Client: The target is a PqqD family protein from Candidatus Methanodesulfokores washburnensis: MMRVKPKLREDHMQDALYIFDEETGYIFELNSTAALIWDMIKEGLSEEEIFKKLREIFGEDDSKIMSDLDNFIRKLLEYHLITKE
The starting design is an 80-residue minibinder: MSEEEELEANLRYLERVGARSIEAEVEDPEEQERKKRRMKRLLRGLGPETIRKAAEFYRRKEERSGSSVSLATPYIYDIF

Here is the predicted structure of the unmutated complex.
């Protein structure tokens, strides 16, 4: 189960999400798709559940969706924006 | 207007911190310019309270260290 780090400041603008980590000083910009995934993680969806929703929304081929989702989740873990049980 | 003036001052400060950090870490002038443009665009997308809190963070860090500080820059994820 993935959980977002507490104490993040989030600014939702037009089609982007900006995140400021008050502990590290890091500032992140997520495009609209990344912001959607971020919100699904906050809702408690598993990686598999997120994959299925992305398939419904975008209609891309499965390997591209899975690769991009995996890469994005790995980056969130690397920057400690999320934790995985 | 002290709120608008504060926002502009904080934004300019963060831009200076970011520019110094990029110049210290990147040797290629073309790469420096690309990173500075991205950093400026990113900062201008933040809300005013986030700008204030970020500026407070880096001012405090700079005061404690007595030297230049690094502004950590994010990445854009374009999924699909």
């Amino acid at each position: 189960m993935m959980r977002v780090k507490p104490k993040l400041r989030e600014d939702h603008m037009q089609d982007a999400l900006y995140i400021f980590d008050e502990e590290t000083g890091y500032i992140f910009e997520l495009n609209s798709t990344a912001a959607l995934i971020w919100d699904m993680i906050k809702e408690g969806l598993s990686e598999e559940e997120i994959f299925k929703k992305l398939r419904e929304i975008f209609g891309e081929d499965d390997s591209k969706i899975m690769s991009d989702l995996d890469n994005f989740i790995r980056k969130l873990l690397e920057y400690h924006l999320i934790t995985k049980e | 207007m002290s709120e608008e003036e504060e926002l502009e001052a904080n934004l300019r400060y963060l831009e200076r911190v970011g520019a110094r950090s990029i110049e210290a870490e990147v040797e290629d002038p073309e790469e420096q310019e690309r990173k500075k443009r991205r950093m400026k665009r990113l900062l201008r997308g933040l809300g005013p309270e986030t700008i204030r809190k970020a500026a407070e963070f880096y001012r405090r860090k700079e005061e404690r260290s007595g030297s230049s500080v690094s502004l950590a820059t994010p990445y854009i994820y374009d999924i699909f």
How does it sit?

Consultant: Every structure and binding effect here is computed, not measured in a laboratory. The binder's second and third helices cover the target's strand residues Y18, F20 and I27. A short binder strand runs beside target F28 and E29, and the tail reaches a helical patch around target T33 and F72. Each step mutates the parent, the best binder so far, and is compared with it.

Client: What happens with G47N and Y58H?

Consultant: The backbone of loop residue G47 hydrogen-bonds to target D11, while Y58, in helix 3, rests against target G25 and bonds to its backbone. Predicted binding is greatly reduced. Both hydrogen bonds survive, but the packing against G25 goes. Histidine may cover that spot too thinly, though neither mutation is isolated.

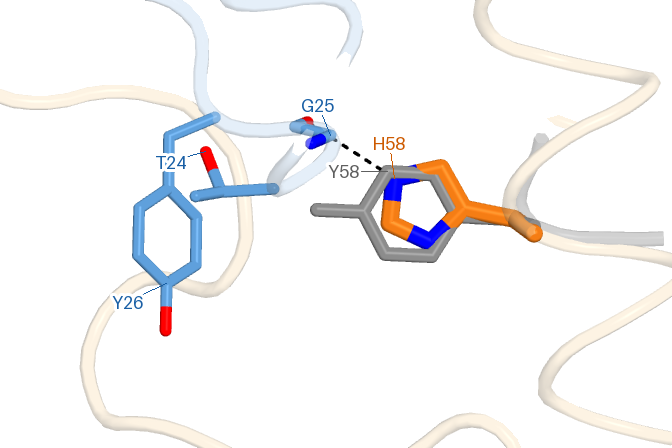
Y58H beside target T24, G25 and Y26, with the old side chain gray, the new one orange and target residues blue. Here and below, any dashes link polar atoms that lie close in one sampled model; only those that persist from model to model count as bonds in the text.

Client: And F57K with D78M?

Consultant: F57, in helix 3, lies against target F20 and E23 through G25; D78, in the tail, only grazes target N31. The pair ranks far lower, with no reliable pose. Losing the aromatic cover over F20 is a plausible cause, but D78M could contribute.

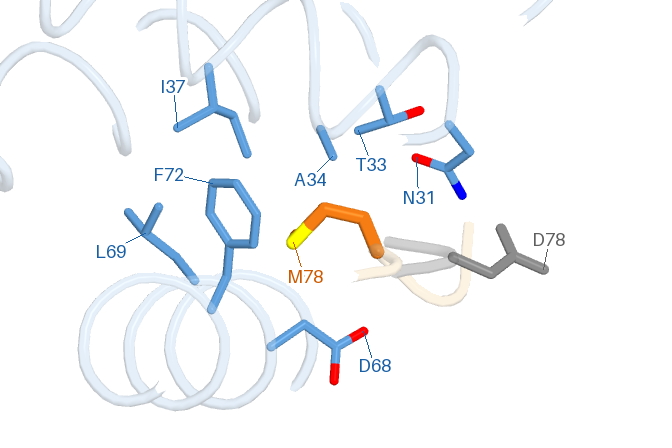
D78M with nearby target residues, including N31, T33 and F72.

Client: What about Y75L and I79R?

Consultant: Strand residue Y75 touches target F28, K75 and Y79, and tail residue I79 touches target T33, A34, I37, D68 and F72. Predicted binding is essentially unchanged, so the parent stays. Both new side chains hardly reach the target, suggesting that the original contacts matter less than they appear to.

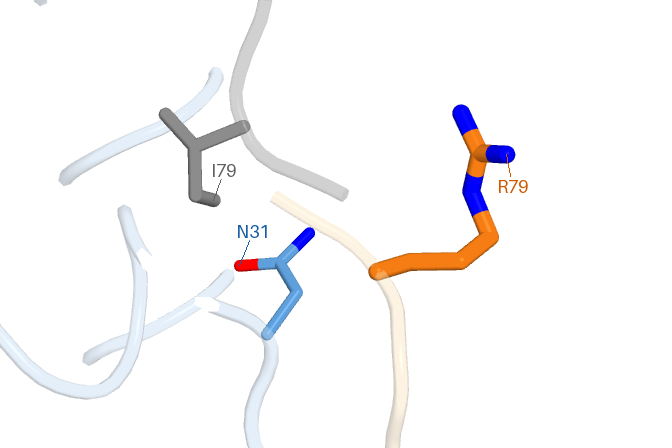
I79R near target N31, with the old binder laid onto the new pose.

Client: How do L42M and Y58H fare?

Consultant: L42, in helix 2, sits against target Y18 and I27, and Y58 against target G25. The modelled interaction gets much weaker. Methionine keeps leucine's partners, while histidine again keeps the hydrogen bond but loses the packing. Suspicion falls on Y58H, common to two large losses, although it never appears alone.

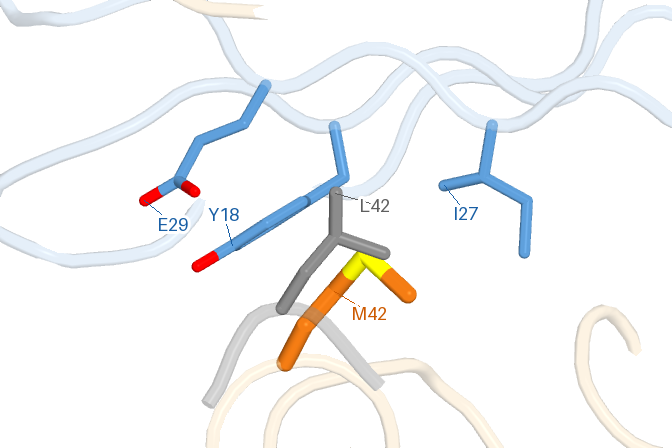
L42M beside target Y18, I27 and E29.

Client: What does A54H do?

Consultant: A54, in helix 3, faces target F20. The mutation is predicted to diminish binding sharply, and no dependable pose emerges. Alanine probably lets the helix lie close to the target, in a space too tight for a ring.

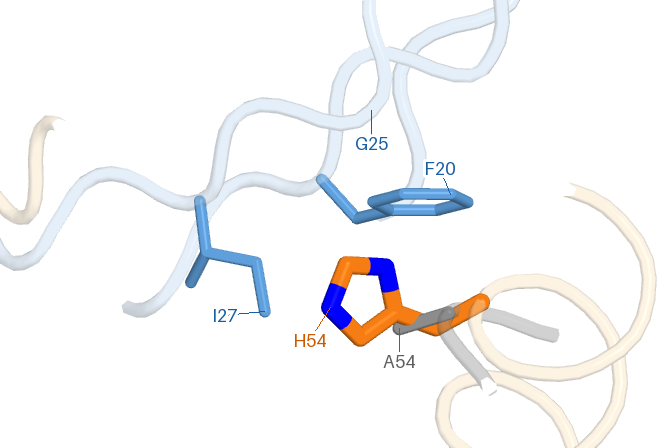
A54H with target F20, G25 and I27.

Client: And F80W?

Consultant: The terminal F80 nestles among target T33, L54, F58, E60, K64 and I65. This variant ranks far lower, and its placement is uncertain. Tryptophan is also aromatic, but its larger double ring may not fit this partly hydrophobic pocket.

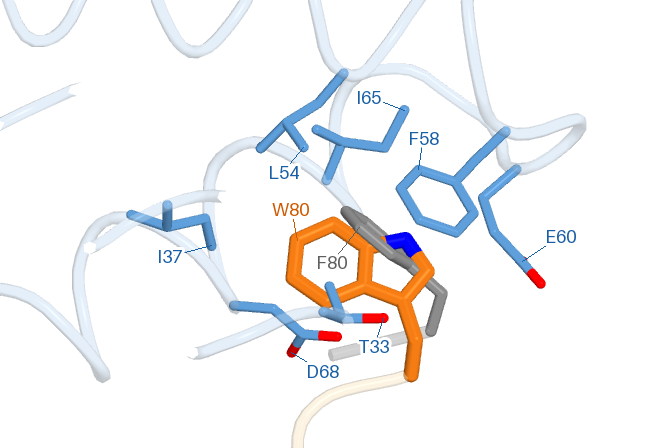
F80W among target residues including T33, L54, F58 and I65.

Client: What about the same swap in helix 3, F57W?

Consultant: F57 covers target F20 and the neighbouring turn. The modelled interaction stays about as strong, and the mutation is not kept. Tryptophan still covers F20 and bonds to the backbone of target E22, while binder R41 loses its salt bridge to target E29. This site seems roomy enough for either ring.

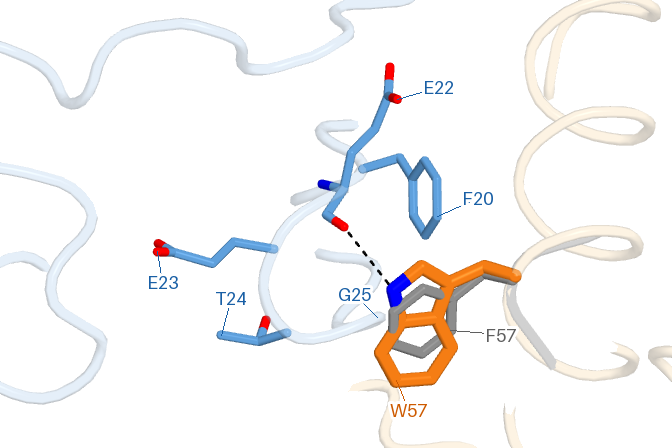
F57W beside target F20 and E22 through G25.

Client: What comes of I79Y with F80L?

Consultant: Both old residues lie on the target's helical patch, I79 by target A34 and F72, F80 by target L54 and I65. Predicted binding is severely reduced. Without a trustworthy pose, contacts cannot explain why; tyrosine might crowd the patch, or leucine underfill the pocket.

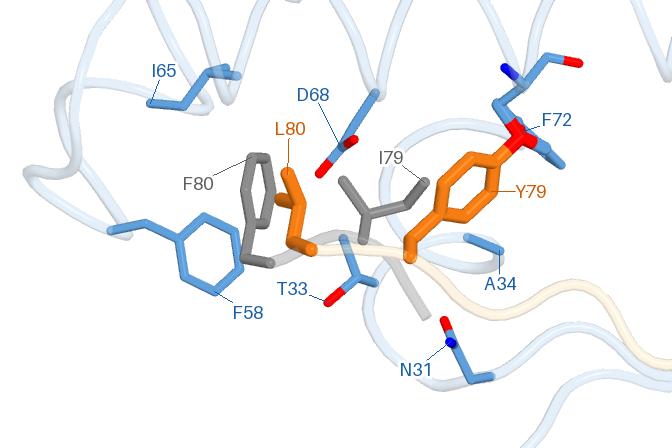
I79Y and F80L with target residues including T33, F58, I65 and F72.

Client: And Y77G?

Consultant: Y77, just past the binder's strand, leans on target F72 and K75, and its backbone bonds to target N31. Predicted binding is improved, and this becomes the parent. G77 makes backbone-to-backbone hydrogen bonds with target E29 and N31, and binder P74 gains one with E29. Glycine's flexibility probably lets the chain pair more closely with the target's strand, outweighing the lost ring.

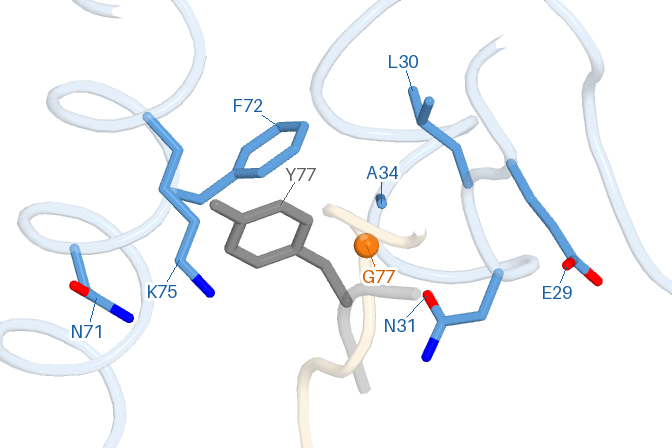
Y77G near target E29, N31, F72 and K75.

Client: What does I79T do on that parent?

Consultant: I79 now touches target T33, A34, D68 and F72, with a backbone bond to target N31. The ranking hardly moves, and the parent stays. Threonine makes little contact and binder G77 loses its backbone pairing, but binder F80 gains target I37 and F72, which may compensate.

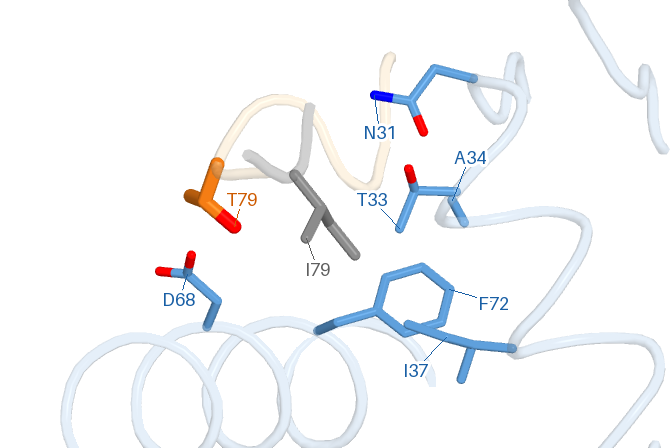
I79T near target N31, T33, D68 and F72.

Client: How about L42F and F80Q?

Consultant: L42 meets target Y18 and I27, while F80's partners include target T33, F58 and I65. The modelled interaction gets weaker. F42 additionally reaches target F28 and E29, but Q80 only brushes target K64 and D68, and the binder's strand loses backbone bonds to E29. A polar amide probably replaces the terminal ring poorly, though L42F may share the blame.

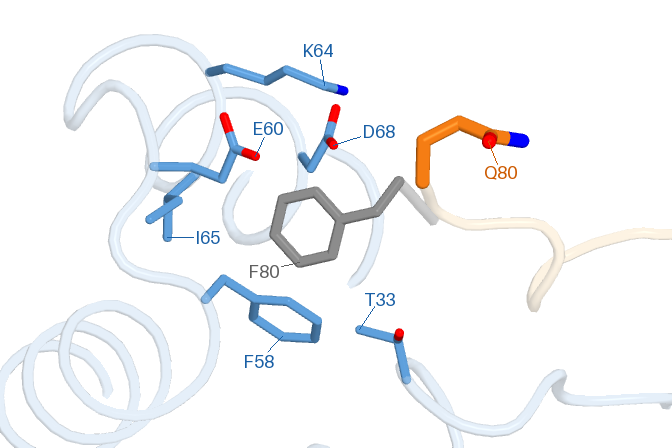
F80Q among target residues including F58, K64, I65 and D68.

Client: What about G47S with I76L?

Consultant: G47 has its backbone bond to target D11; strand residue I76 touches target F28, L30 and Y79 and pairs with the backbone of target E29. The design ranks higher, and both mutations are carried forward. Serine adds a side-chain hydrogen bond to D11, and leucine keeps isoleucine's contacts while also reaching target K75. Either could explain the gain, which comes despite binder G77 losing its backbone pairing.

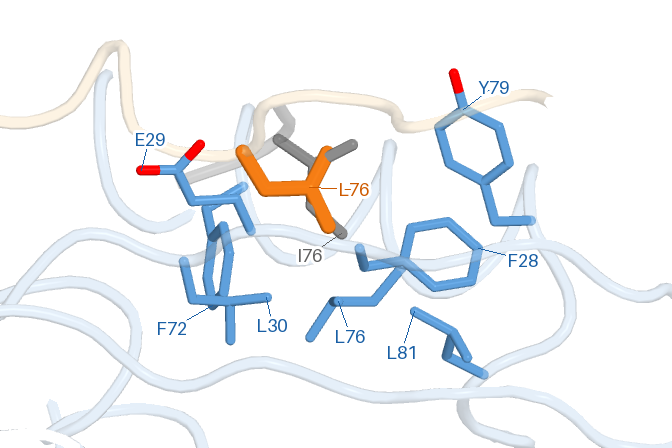
I76L among target residues including F28, E29, L30 and Y79.

Client: And K53L with I79D?

Consultant: K53, in helix 3, lies against target F20 and the similarly charged R9; I79 still sits by target T33, A34, D68 and F72. Predicted binding is about unchanged, so neither is kept. Leucine retains the packing without the charge repulsion, and aspartate forms a salt bridge with target K75. Lost hydrophobic contact in the tail may offset those apparent benefits.

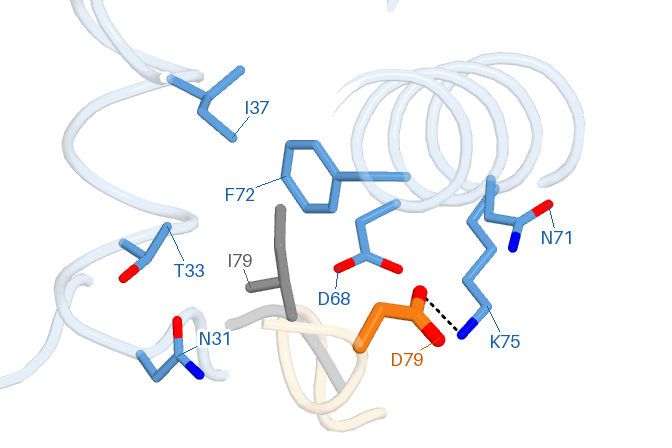
I79D near target D68, F72 and K75.

Client: What happens with E49K and L71N?

Consultant: E49, in helix 3, forms a salt bridge with target R9, and loop residue L71 touches target I27. Together the mutations are predicted to diminish binding greatly. Lysine puts a positive charge beside R9, and asparagine has no steady contact. Both repulsion and lost hydrophobic packing are plausible causes, and this step cannot separate them.

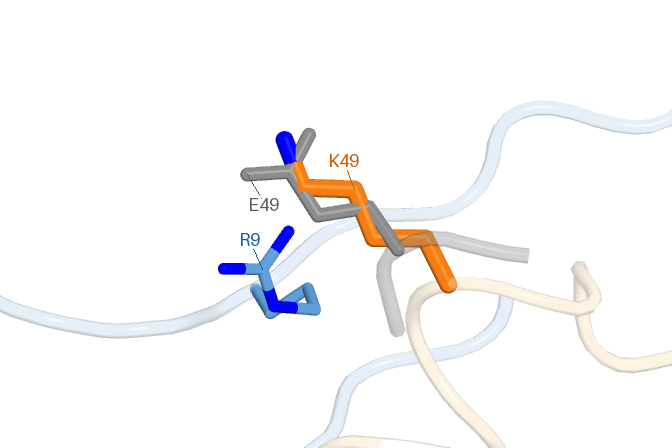
E49K beside target R9.

Client: How do P74V and I79D fare?

Consultant: Strand residue P74 touches target F28 and Y79 and pairs with target E29, while I79 rests on the helical patch. The modelled interaction gets stronger, giving a new parent. V74 adds contact with target Y26 and a backbone bond to target I27, and D79 again bridges to target K75. Valine has the backbone NH that proline lacks, which probably extends the strand pairing. That makes it the likelier contributor, since I79D brings no gain alongside K53L, but it is not isolated.

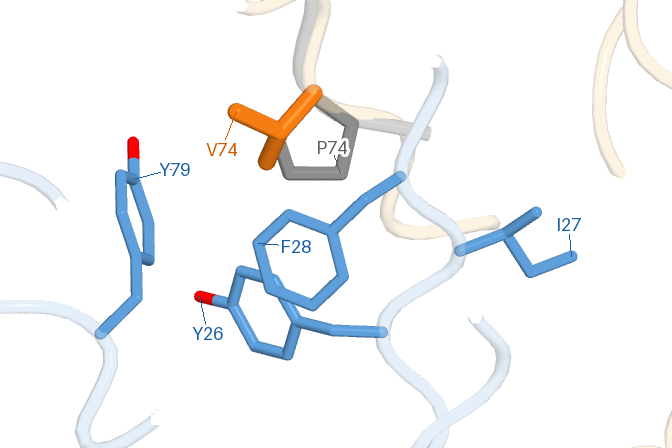
P74V beside target Y26, I27, F28 and Y79.

Client: What about L42I and L43F?

Consultant: In helix 2, L42 now contacts target Y18, I27 and E29, while L43 only skims I27. The pair ranks lower. I42 loses I27, and F43 picks it up. Isoleucine's branching near the backbone may suit this helix position less well, or the added ring may disturb the fit.

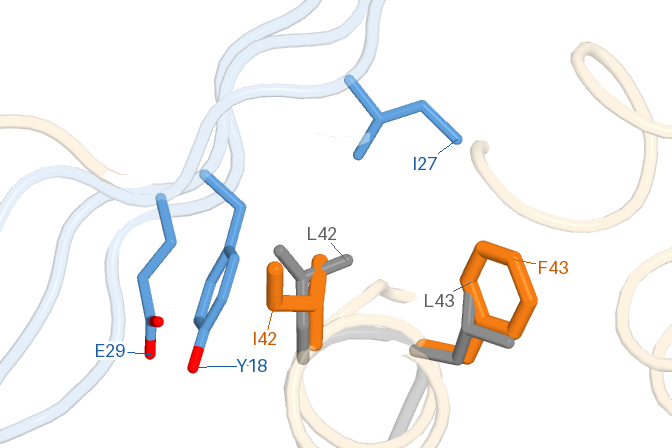
L42I and L43F beside target Y18, I27 and E29.

Client: And F57Q?

Consultant: In this parent, F57 spans target F20, E22, T24 and G25. Predicted binding is sharply reduced. Glutamine only grazes target E22 and E23, and binder K53 also loses contact with F20. Since tryptophan is tolerated here and the lysine-containing variant is not, the position appears to need a broad aromatic surface.

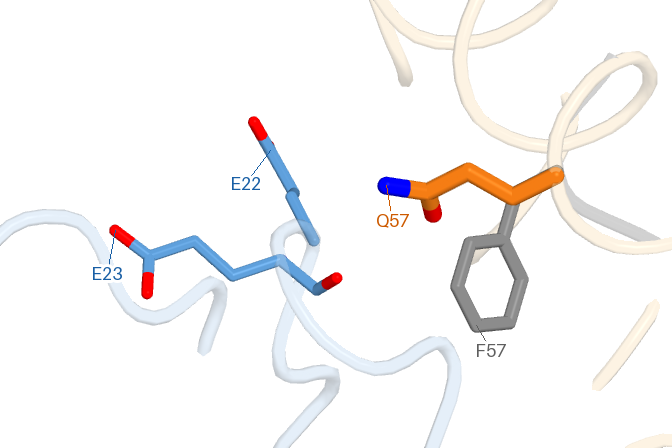
F57Q near target E22 and E23, with the old binder laid onto the new pose.

Client: Which design is best overall?

Consultant: The one carrying G47S, P74V, I76L, Y77G and I79D, which ranks far higher than the start and has a confidently predicted interface. Its sequence is: MSEEEELEANLRYLERVGARSIEAEVEDPEEQERKKRRMKRLLRGLSPETIRKAAEFYRRKEERSGSSVSLATVYLGDDF

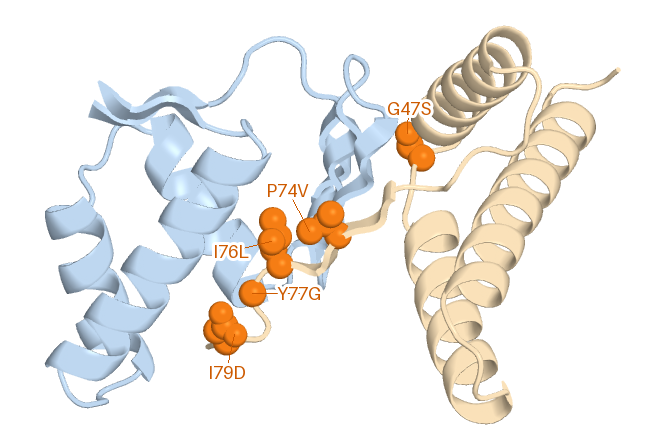
The final complex, with the target pale blue, the binder pale orange and side chains that differ from the start as orange spheres.

Client: So what does this target want from a binder?

Consultant: The predictions favor close hydrophobic cover over target Y18, F20, G25 and I27. On the binder, that means leucine at 42, a small residue at 54, an aromatic ring at 57 and probably tyrosine at 58. At the polar rim, they favor binder E49 opposite target R9, and the hydroxyls of binder S47 and T50 opposite target D11.

They also favor a binder strand that pairs with the backbone of target I27, E29 and N31, with valine at 74 and leucine at 76 against target F28, followed by glycine at 77. In the binder's tail, phenylalanine is preferred at 80, whereas 79 appears to tolerate polar and charged residues.

They argue against bulk at 54, polar side chains at 57 and tryptophan at 80. Less certainly, because the evidence comes from paired mutations, they disfavor histidine at 58, a positive charge at 49, proline at 74 and a nonaromatic residue at 80.